Reshaping a minibinder against a helical face of Smc

The surface covered by the binder was a helical face of the chromosome partition protein Smc from Trichococcus, where leucine, isoleucine, valine and methionine formed a nonpolar patch bordered by lysines and acidic residues. A 64-residue minibinder laid two helices against it. All structures and outcomes here were computed, and reflect the predicted quality of the interface without experimental support.

Target sequence: MEELKARIELLKEQNPIKIQDLERKFGLLKFELQEAKKILERQEIALADVKGEWIKNDSEKNLAVLREEEQNLKIARMNYNAAVEKMDIMKTVVLLLS

Starting binder: MSPPERAEYLEELIDILEEAMEIFDQMIAAERASPDPDPEEIAELRFKRSIVRGKADQLKRRLA

Co-folded model of the target and the binder:
Amino acid sequence: MEELKARIELLKEQNPIKIQDLERKFGLLKFELQEAKKILERQEIALADVKGEWIKNDSEKNLAVLREEEQNLKIARMNYNAAVEKMDIMKTVVLLLS
Amino acid sequence: MSPPERAEYLEELIDILEEAMEIFDQMIAAERASPDPDPEEIAELRFKRSIVRGKADQLKRRLA
Repeated sequence: MEELKARIELLKEQNPIKIQDLERKFGLLKFELQEAKKILERQEIALADVKGEWIKNDSEKNLAVLREEEQNLKIARMNYNAAVEKMDIMKTVVLLLS
Repeated sequence: MSPPERAEYLEELIDILEEAMEIFDQMIAAERASPDPDPEEIAELRFKRSIVRGKADQLKRRLA
């Protein structure tokens, strides 16, 4: 991450045209990745909690809550993986521009 | 319901790659306008631009 920031700063000195937009997009992708990771970690905890309740009391209500949290975790993983792919694309672009 | 979310995701990736192509075009123009243009540098920039374009085209096929 810091190496990528350093490369972007060098690109700004050599070619200021459009590098400002690229730097702004990099910042947005970094924020998205950080937020997606936080959400994923929170969903992992939420699933563990509801799984614990389901183990204590195997009811239709607790199973339904468990299934809902499993879907929420699946969505959080998809969003995290998407943010990682966007960052990987950005890394490739910066490498080629270097 | 999943196509809108997938399309937005792919469009964001394509936008990054298209912006990169614009930067390569500007770098090529700057090199051609310099006092001593380096044809190997221009060729390298064109090649790198073609890699980025290939990735963008690949994503556009996923979108369609």

Trial 1 combined L13F, I23K, F24I and K48F. On the binder's first helix, Leu13 had rested against target Glu85, Lys86 and Ile89, Ile23 against Lys18, Leu22 and Leu97, and Phe24 against Leu96 and Leu97. Lys48, on its second helix, had hydrogen-bonded to the backbone of target Leu96. The variant ranked lower than the start and could not be placed reliably, leaving the responsible substitution unknown.

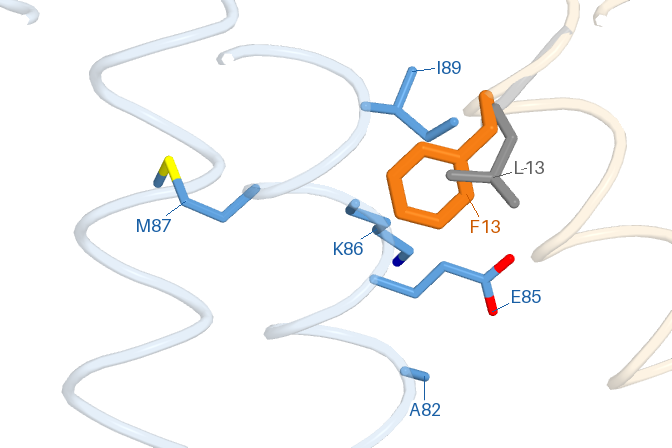
L13F laid onto the earlier pose, with the old side chain gray, the new one orange, and target residues including Glu85, Lys86 and Ile89 blue. Each close-up shows one of several predicted models, with close polar atoms joined by dashes; the text goes by what most predictions agree on, which may be fewer bonds.

Trial 2 made I16L and L17I in the first helix, where the old residues touched target Met90 and Ile89, respectively. The predicted effect was negative, and no dependable pose emerged. Since both swaps preserved size and hydrophobicity, side-chain shape may have mattered.

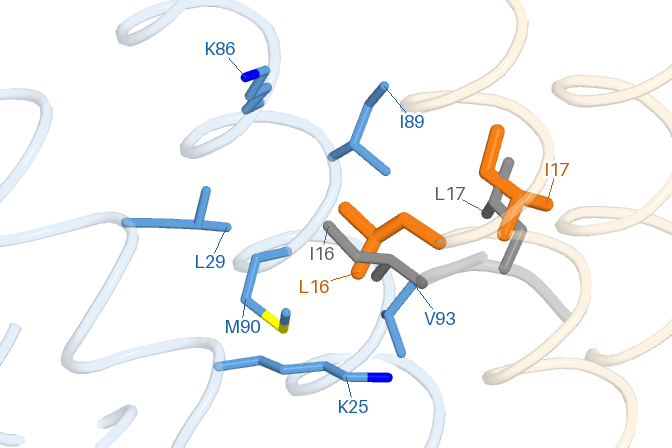
I16L and L17I beside target Ile89, Met90 and Val93.

In trial 3, L59R replaced a second-helix leucine that had no consistent contact with the target. The result was superior by the score and became the running best. Arg59 formed a salt bridge with target Glu85, plausibly because its long, positive side chain could reach the acidic rim. Binder Met1 and Gln26 also gained contacts, with target Met78 and Lys18 respectively.

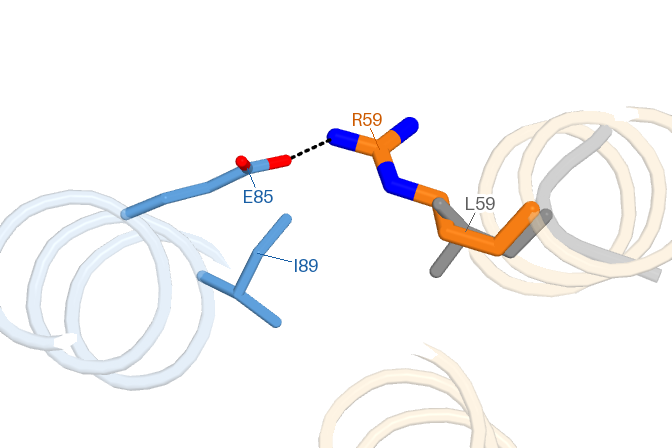
L59R with target Glu85 and Ile89.

Trial 4 paired D15E with K48A. Binder Asp15 had only grazed target Lys25, while Lys48 lay against target Leu96 and bonded to its backbone. By the model, this variant was far less likely to bind. Its placement was uncertain, but the loss of the lysine's reach and hydrogen bond was a reasonable suspect.

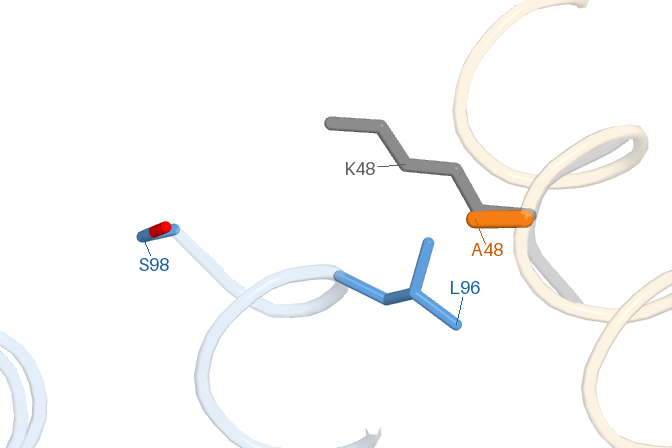
K48A with target Leu96 and Ser98.

Trial 5 brought L13K, D15G, I16V and Q26L to the first helix. In that order, the old residues had met the target around Ile89, at Lys25 (lightly), at Met90 and at Lys18. The design ranked far lower and had no trustworthy pose. A new lysine near target Lys86 or a helix-loosening glycine could have contributed, although neither was tested alone.

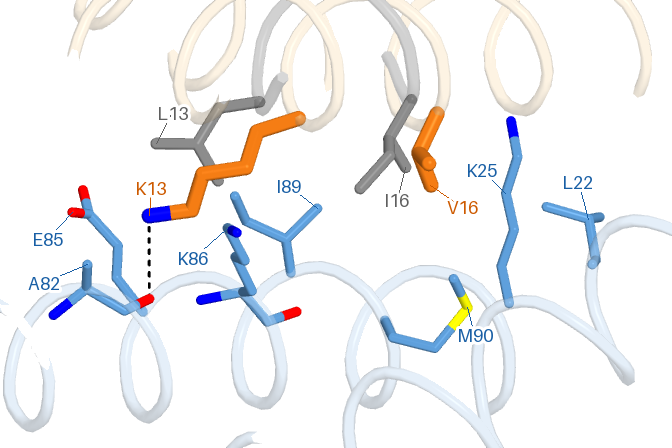
L13K and I16V among target Glu85, Lys86, Ile89 and Met90.

Trial 6, E19N, changed a first-helix glutamate that formed a salt bridge with target Lys25 but sat near the similarly charged Asp21. It was predicted to be neutral and was not kept. Asn19 only brushed those two target residues, so losing an attraction may have offset relieving a repulsion.

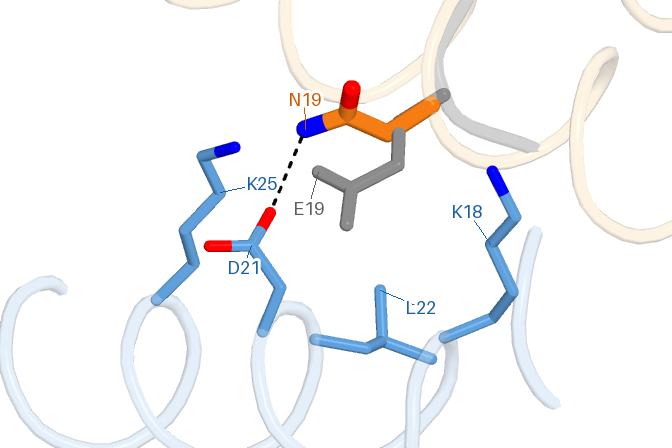
E19N with target Lys18, Asp21, Leu22 and Lys25.

Trial 7 replaced the same glutamate and the lysine bonded to target Leu96, through E19L and K48R. The predicted effect was strongly positive, and both entered the running best. Leu19 nestled among target Lys18, Asp21, Leu22 and Lys25. Arg48 stayed against target Leu96 and hydrogen-bonded to the backbones of both Leu96 and Ser98, while binder Ile16 gained contact with target Ile89. Lysine stems offer nonpolar surface that probably suited leucine, and arginine can donate hydrogen bonds in several directions, but the credit could not be divided.

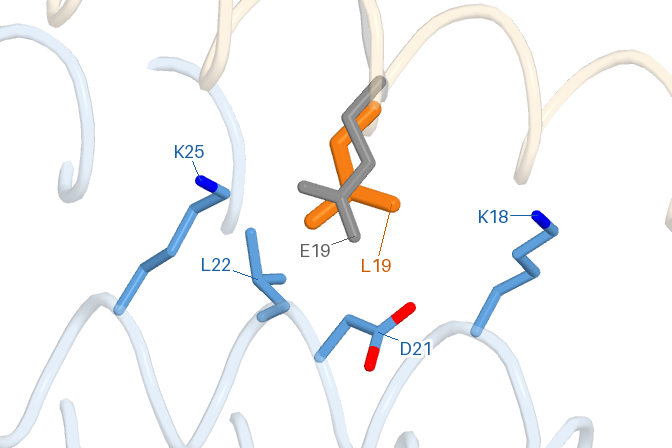
E19L with target Lys18, Asp21, Leu22 and Lys25.

Trial 8 introduced L19H and I23E, changing that leucine and an isoleucine then touching target Lys18, Ile19, Leu22 and Leu97. The variant was far inferior by the score. His19 made only glancing contacts, Glu23 retained just target Lys18, and binder Glu22 lost its salt bridge to that lysine. The polar pair apparently covered this hydrophobic stretch poorly.

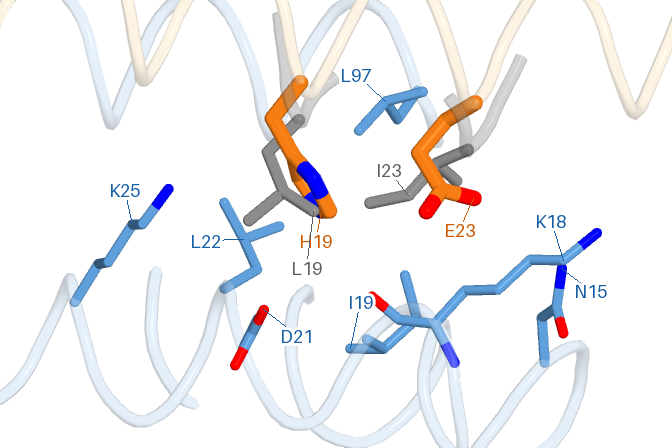
I23E and L19H near target Lys18, Ile19, Leu22 and Leu97.

Trial 9 combined E12D, L13E, F24I and Q26D. Binder Glu12 had formed a salt bridge with target Lys86, and Leu13 had touched target Glu85, Lys86 and Ile89. Phe24 had covered target Leu96 and Leu97, and Gln26 had leaned on target Lys18. The set was predicted to be beneficial and became the running best. Asp12 kept the salt bridge, Glu13 kept the leucine's neighbors despite sharing a charge with Glu85, and Ile24 touched only Leu97. Asp26 added a hydrogen bond to target Asn15 and a salt bridge to Lys18, a possible but unisolated source of the gain. Meanwhile, binder Glu22 lost its salt bridge, and Arg59 traded its own for packing against target Ile89.

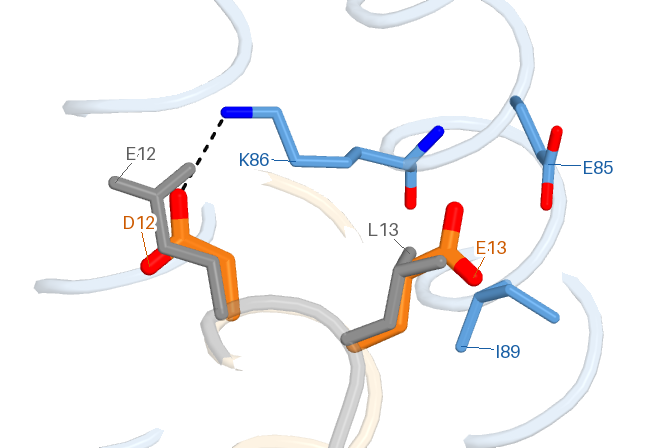
L13E and E12D with target Glu85, Lys86 and Ile89.

In trial 10, R59S shortened the side chain now resting on target Ile89. The ranking was about unchanged, and arginine stayed. Ser59 made no lasting target contact, which suggested that this position contributed little in the current background.

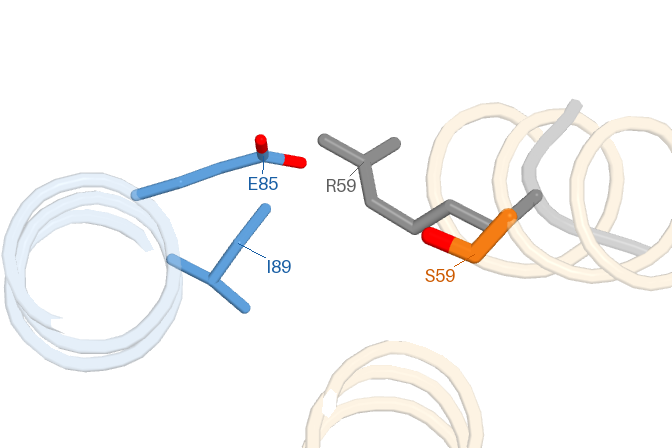
R59S with target Glu85 and Ile89.

Trial 11, L17S, changed another binder residue lying against target Ile89. It was predicted to be strongly deleterious, and the binder could no longer be positioned with confidence. Small, polar serine probably removed hydrophobic packing needed by the interface or by the binder's own fold.

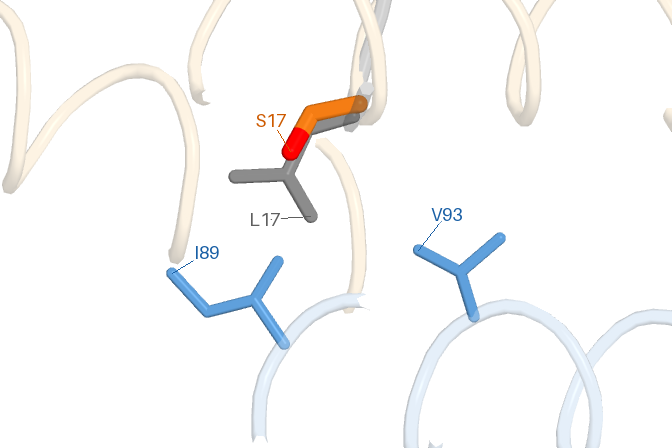
L17S with target Ile89 and Val93.

Trial 12 made I24L at a contact with target Leu97. The predicted effect was neutral, so isoleucine remained. Leu24 touched the same partner, suggesting that either aliphatic shape fitted.

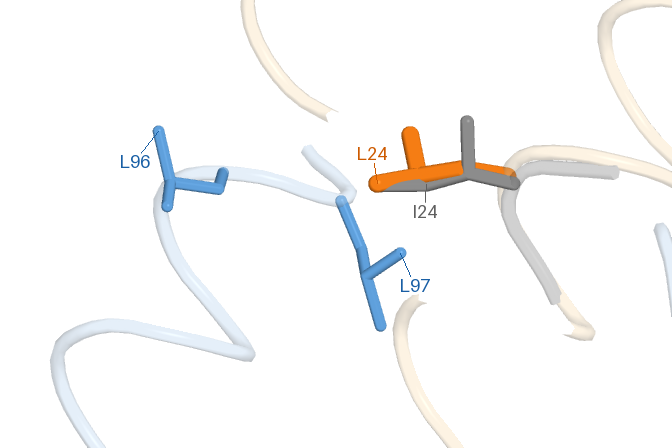
I24L with target Leu96 and Leu97.

Trial 13 combined E5V, Y9M, I16T and I24L. Binder Glu5 had no regular partner, Tyr9 touched target Ala82 and Lys86, Ile16 covered target Ile89, Met90 and Val93, and Ile24 met target Leu97. The variant ranked about level with the running best and was set aside. Val5 reached target Met78 and Met9 added Glu85, while Thr16 gave up Ile89 but hydrogen-bonded to target Lys25. Binder Asp12 switched its salt bridge from Lys86 to Lys25. Gains and losses may have balanced.

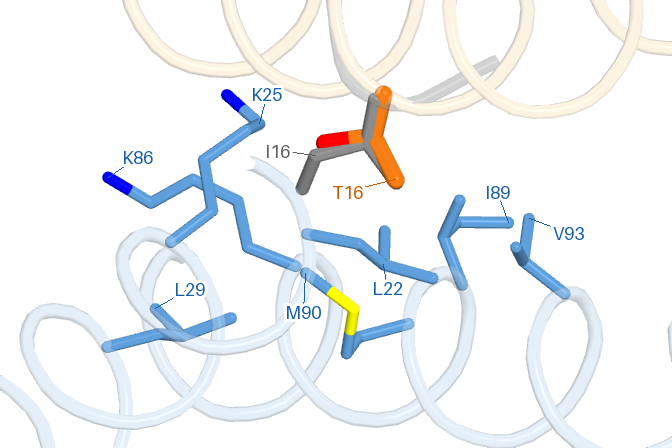
I16T among target Lys25, Ile89, Met90 and Val93.

In trial 14, Y9A and R59K replaced the tyrosine on target Ala82 and Lys86 and the arginine on target Ile89. By the model, binding was about as likely as before, and neither was kept. Ala9 scarcely reached the tyrosine's partners, while Lys59 retained Ile89 and formed a salt bridge with target Glu85. The ring seemed dispensable, unless the lysine compensated for it.

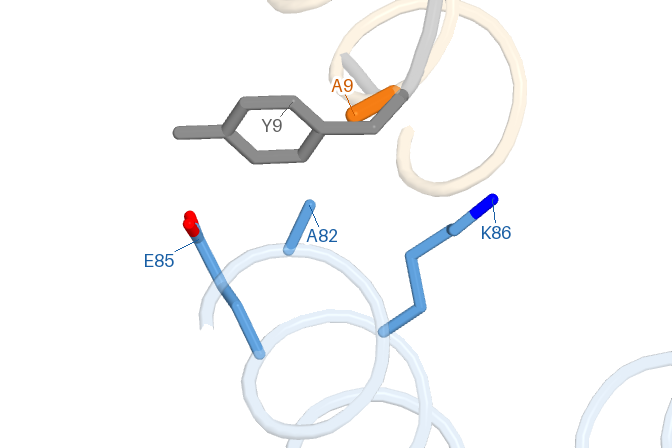
Y9A with target Ala82, Glu85 and Lys86.

Trial 15, E13L, restored the original residue where glutamate lay against target Glu85, Lys86 and Ile89. The design ranked lower. Leu13 touched the same residues, while binder Arg59 shifted from Ile89 back to a salt bridge with Glu85. These contacts did not readily explain the preference for glutamate, especially as a like-charge pairing had been removed.

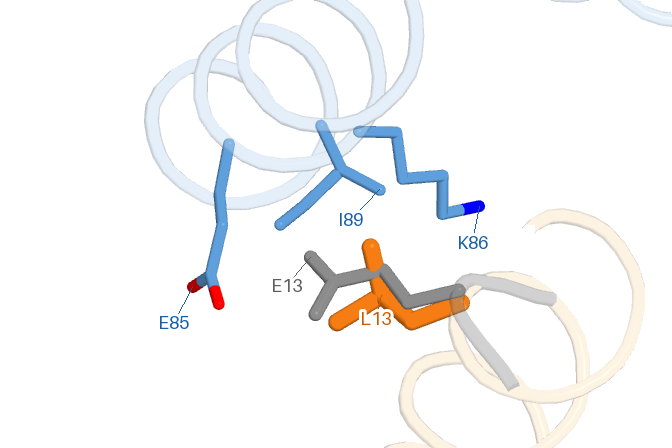
E13L with target Glu85, Lys86 and Ile89.

Trial 16 joined S2M, at a loop position without a steady target partner, to R48V, where arginine bonded to the backbones of target Leu96 and Ser98. The predicted effect was negative. Met2 found no partner either, and Val48 touched Leu96 without the hydrogen bonds, making their loss the likelier cause.

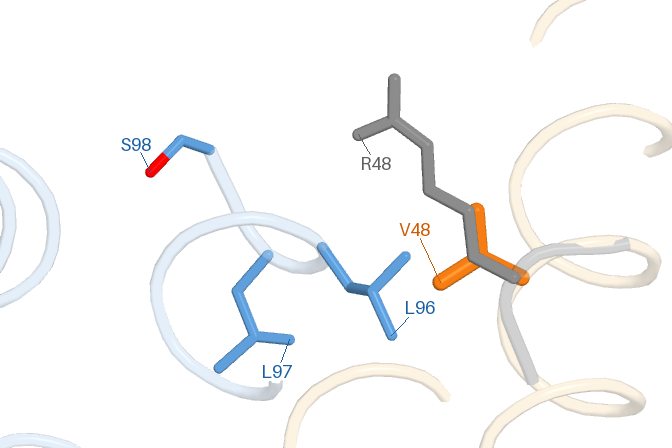
R48V with target Leu96, Leu97 and Ser98.

Trial 17, E13Y, again replaced the glutamate beside target Glu85, Lys86 and Ile89. This variant ranked far lower. Tyr13 kept those neighbors and even hydrogen-bonded to Glu85, but binder Arg59 lost contact with Ile89. The ring may have crowded the site, though the contacts alone did not account for so large a drop.

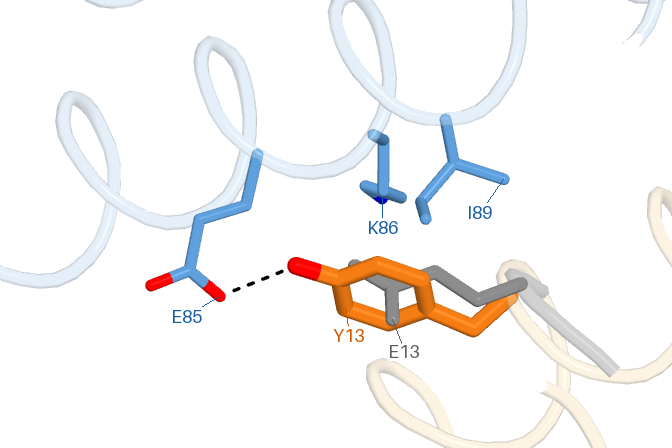
E13Y with target Glu85, Lys86 and Ile89.

Trial 18 paired D12W with R59M. Binder Asp12 had formed a salt bridge with target Lys86 while lying near target Glu32, and Arg59 had rested on target Ile89. The pair was far inferior by the score. Trp12 spread over target Leu29, Lys86 and Met90, Met59 had no stable contact, and binder Leu19 lost target Lys25. Because serine had been tolerated at position 59, suspicion fell mainly on the added bulk and lost charge at position 12.

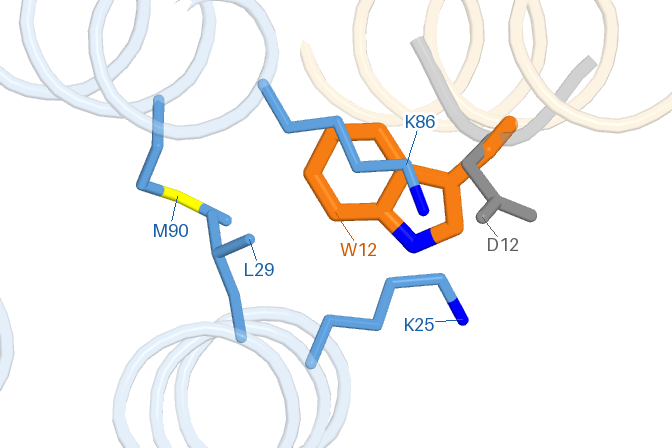
D12W with target Lys25, Leu29, Lys86 and Met90.

The best design overall came from trial 9 and carried E12D, L13E, E19L, F24I, Q26D, K48R and L59R. It ranked far higher than the start, and its interface was predicted with confidence.

Final binder: MSPPERAEYLEDEIDILELAMEIIDDMIAAERASPDPDPEEIAELRFRRSIVRGKADQRKRRLA

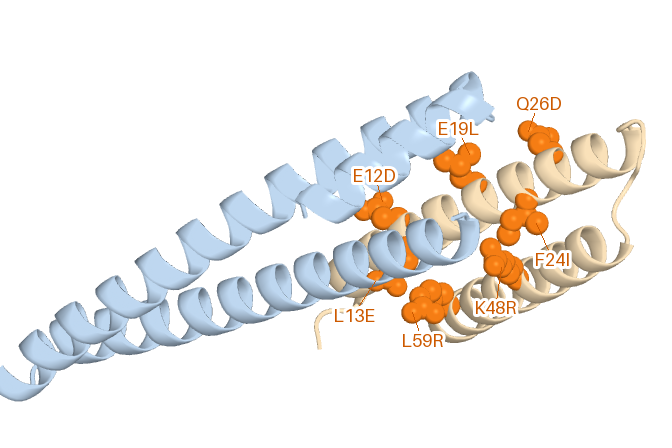
The whole final complex, with the target pale blue, the binder pale orange and side chains that differ from the start as orange spheres.

The predictions favored a binder with an aliphatic stripe along its first helix. Ile16, Leu17 and Ala20 covered the target patch of Ile89, Met90 and Val93, while Leu19, Ile23 and either isoleucine or leucine at position 24 extended the cover toward target Lys18, Leu22 and Leu97. Around this stripe, the preferred design placed acids at binder positions 12 and 26, facing target Lys86 and Lys18, and glutamate outranked both leucine and tyrosine at position 13. On the second helix, the predictions favored a long hydrogen-bond donor such as Arg48, reaching the target backbone at Leu96 and Ser98. Binder positions 9 and 59 appeared more forgiving in the final background.

The clearest things to avoid, by the model, were serine at binder position 17 and tyrosine at 13. Combined substitutions also argued, less directly, against making positions 19 and 23 polar together, putting tryptophan at 12, or placing a nonpolar residue at 48.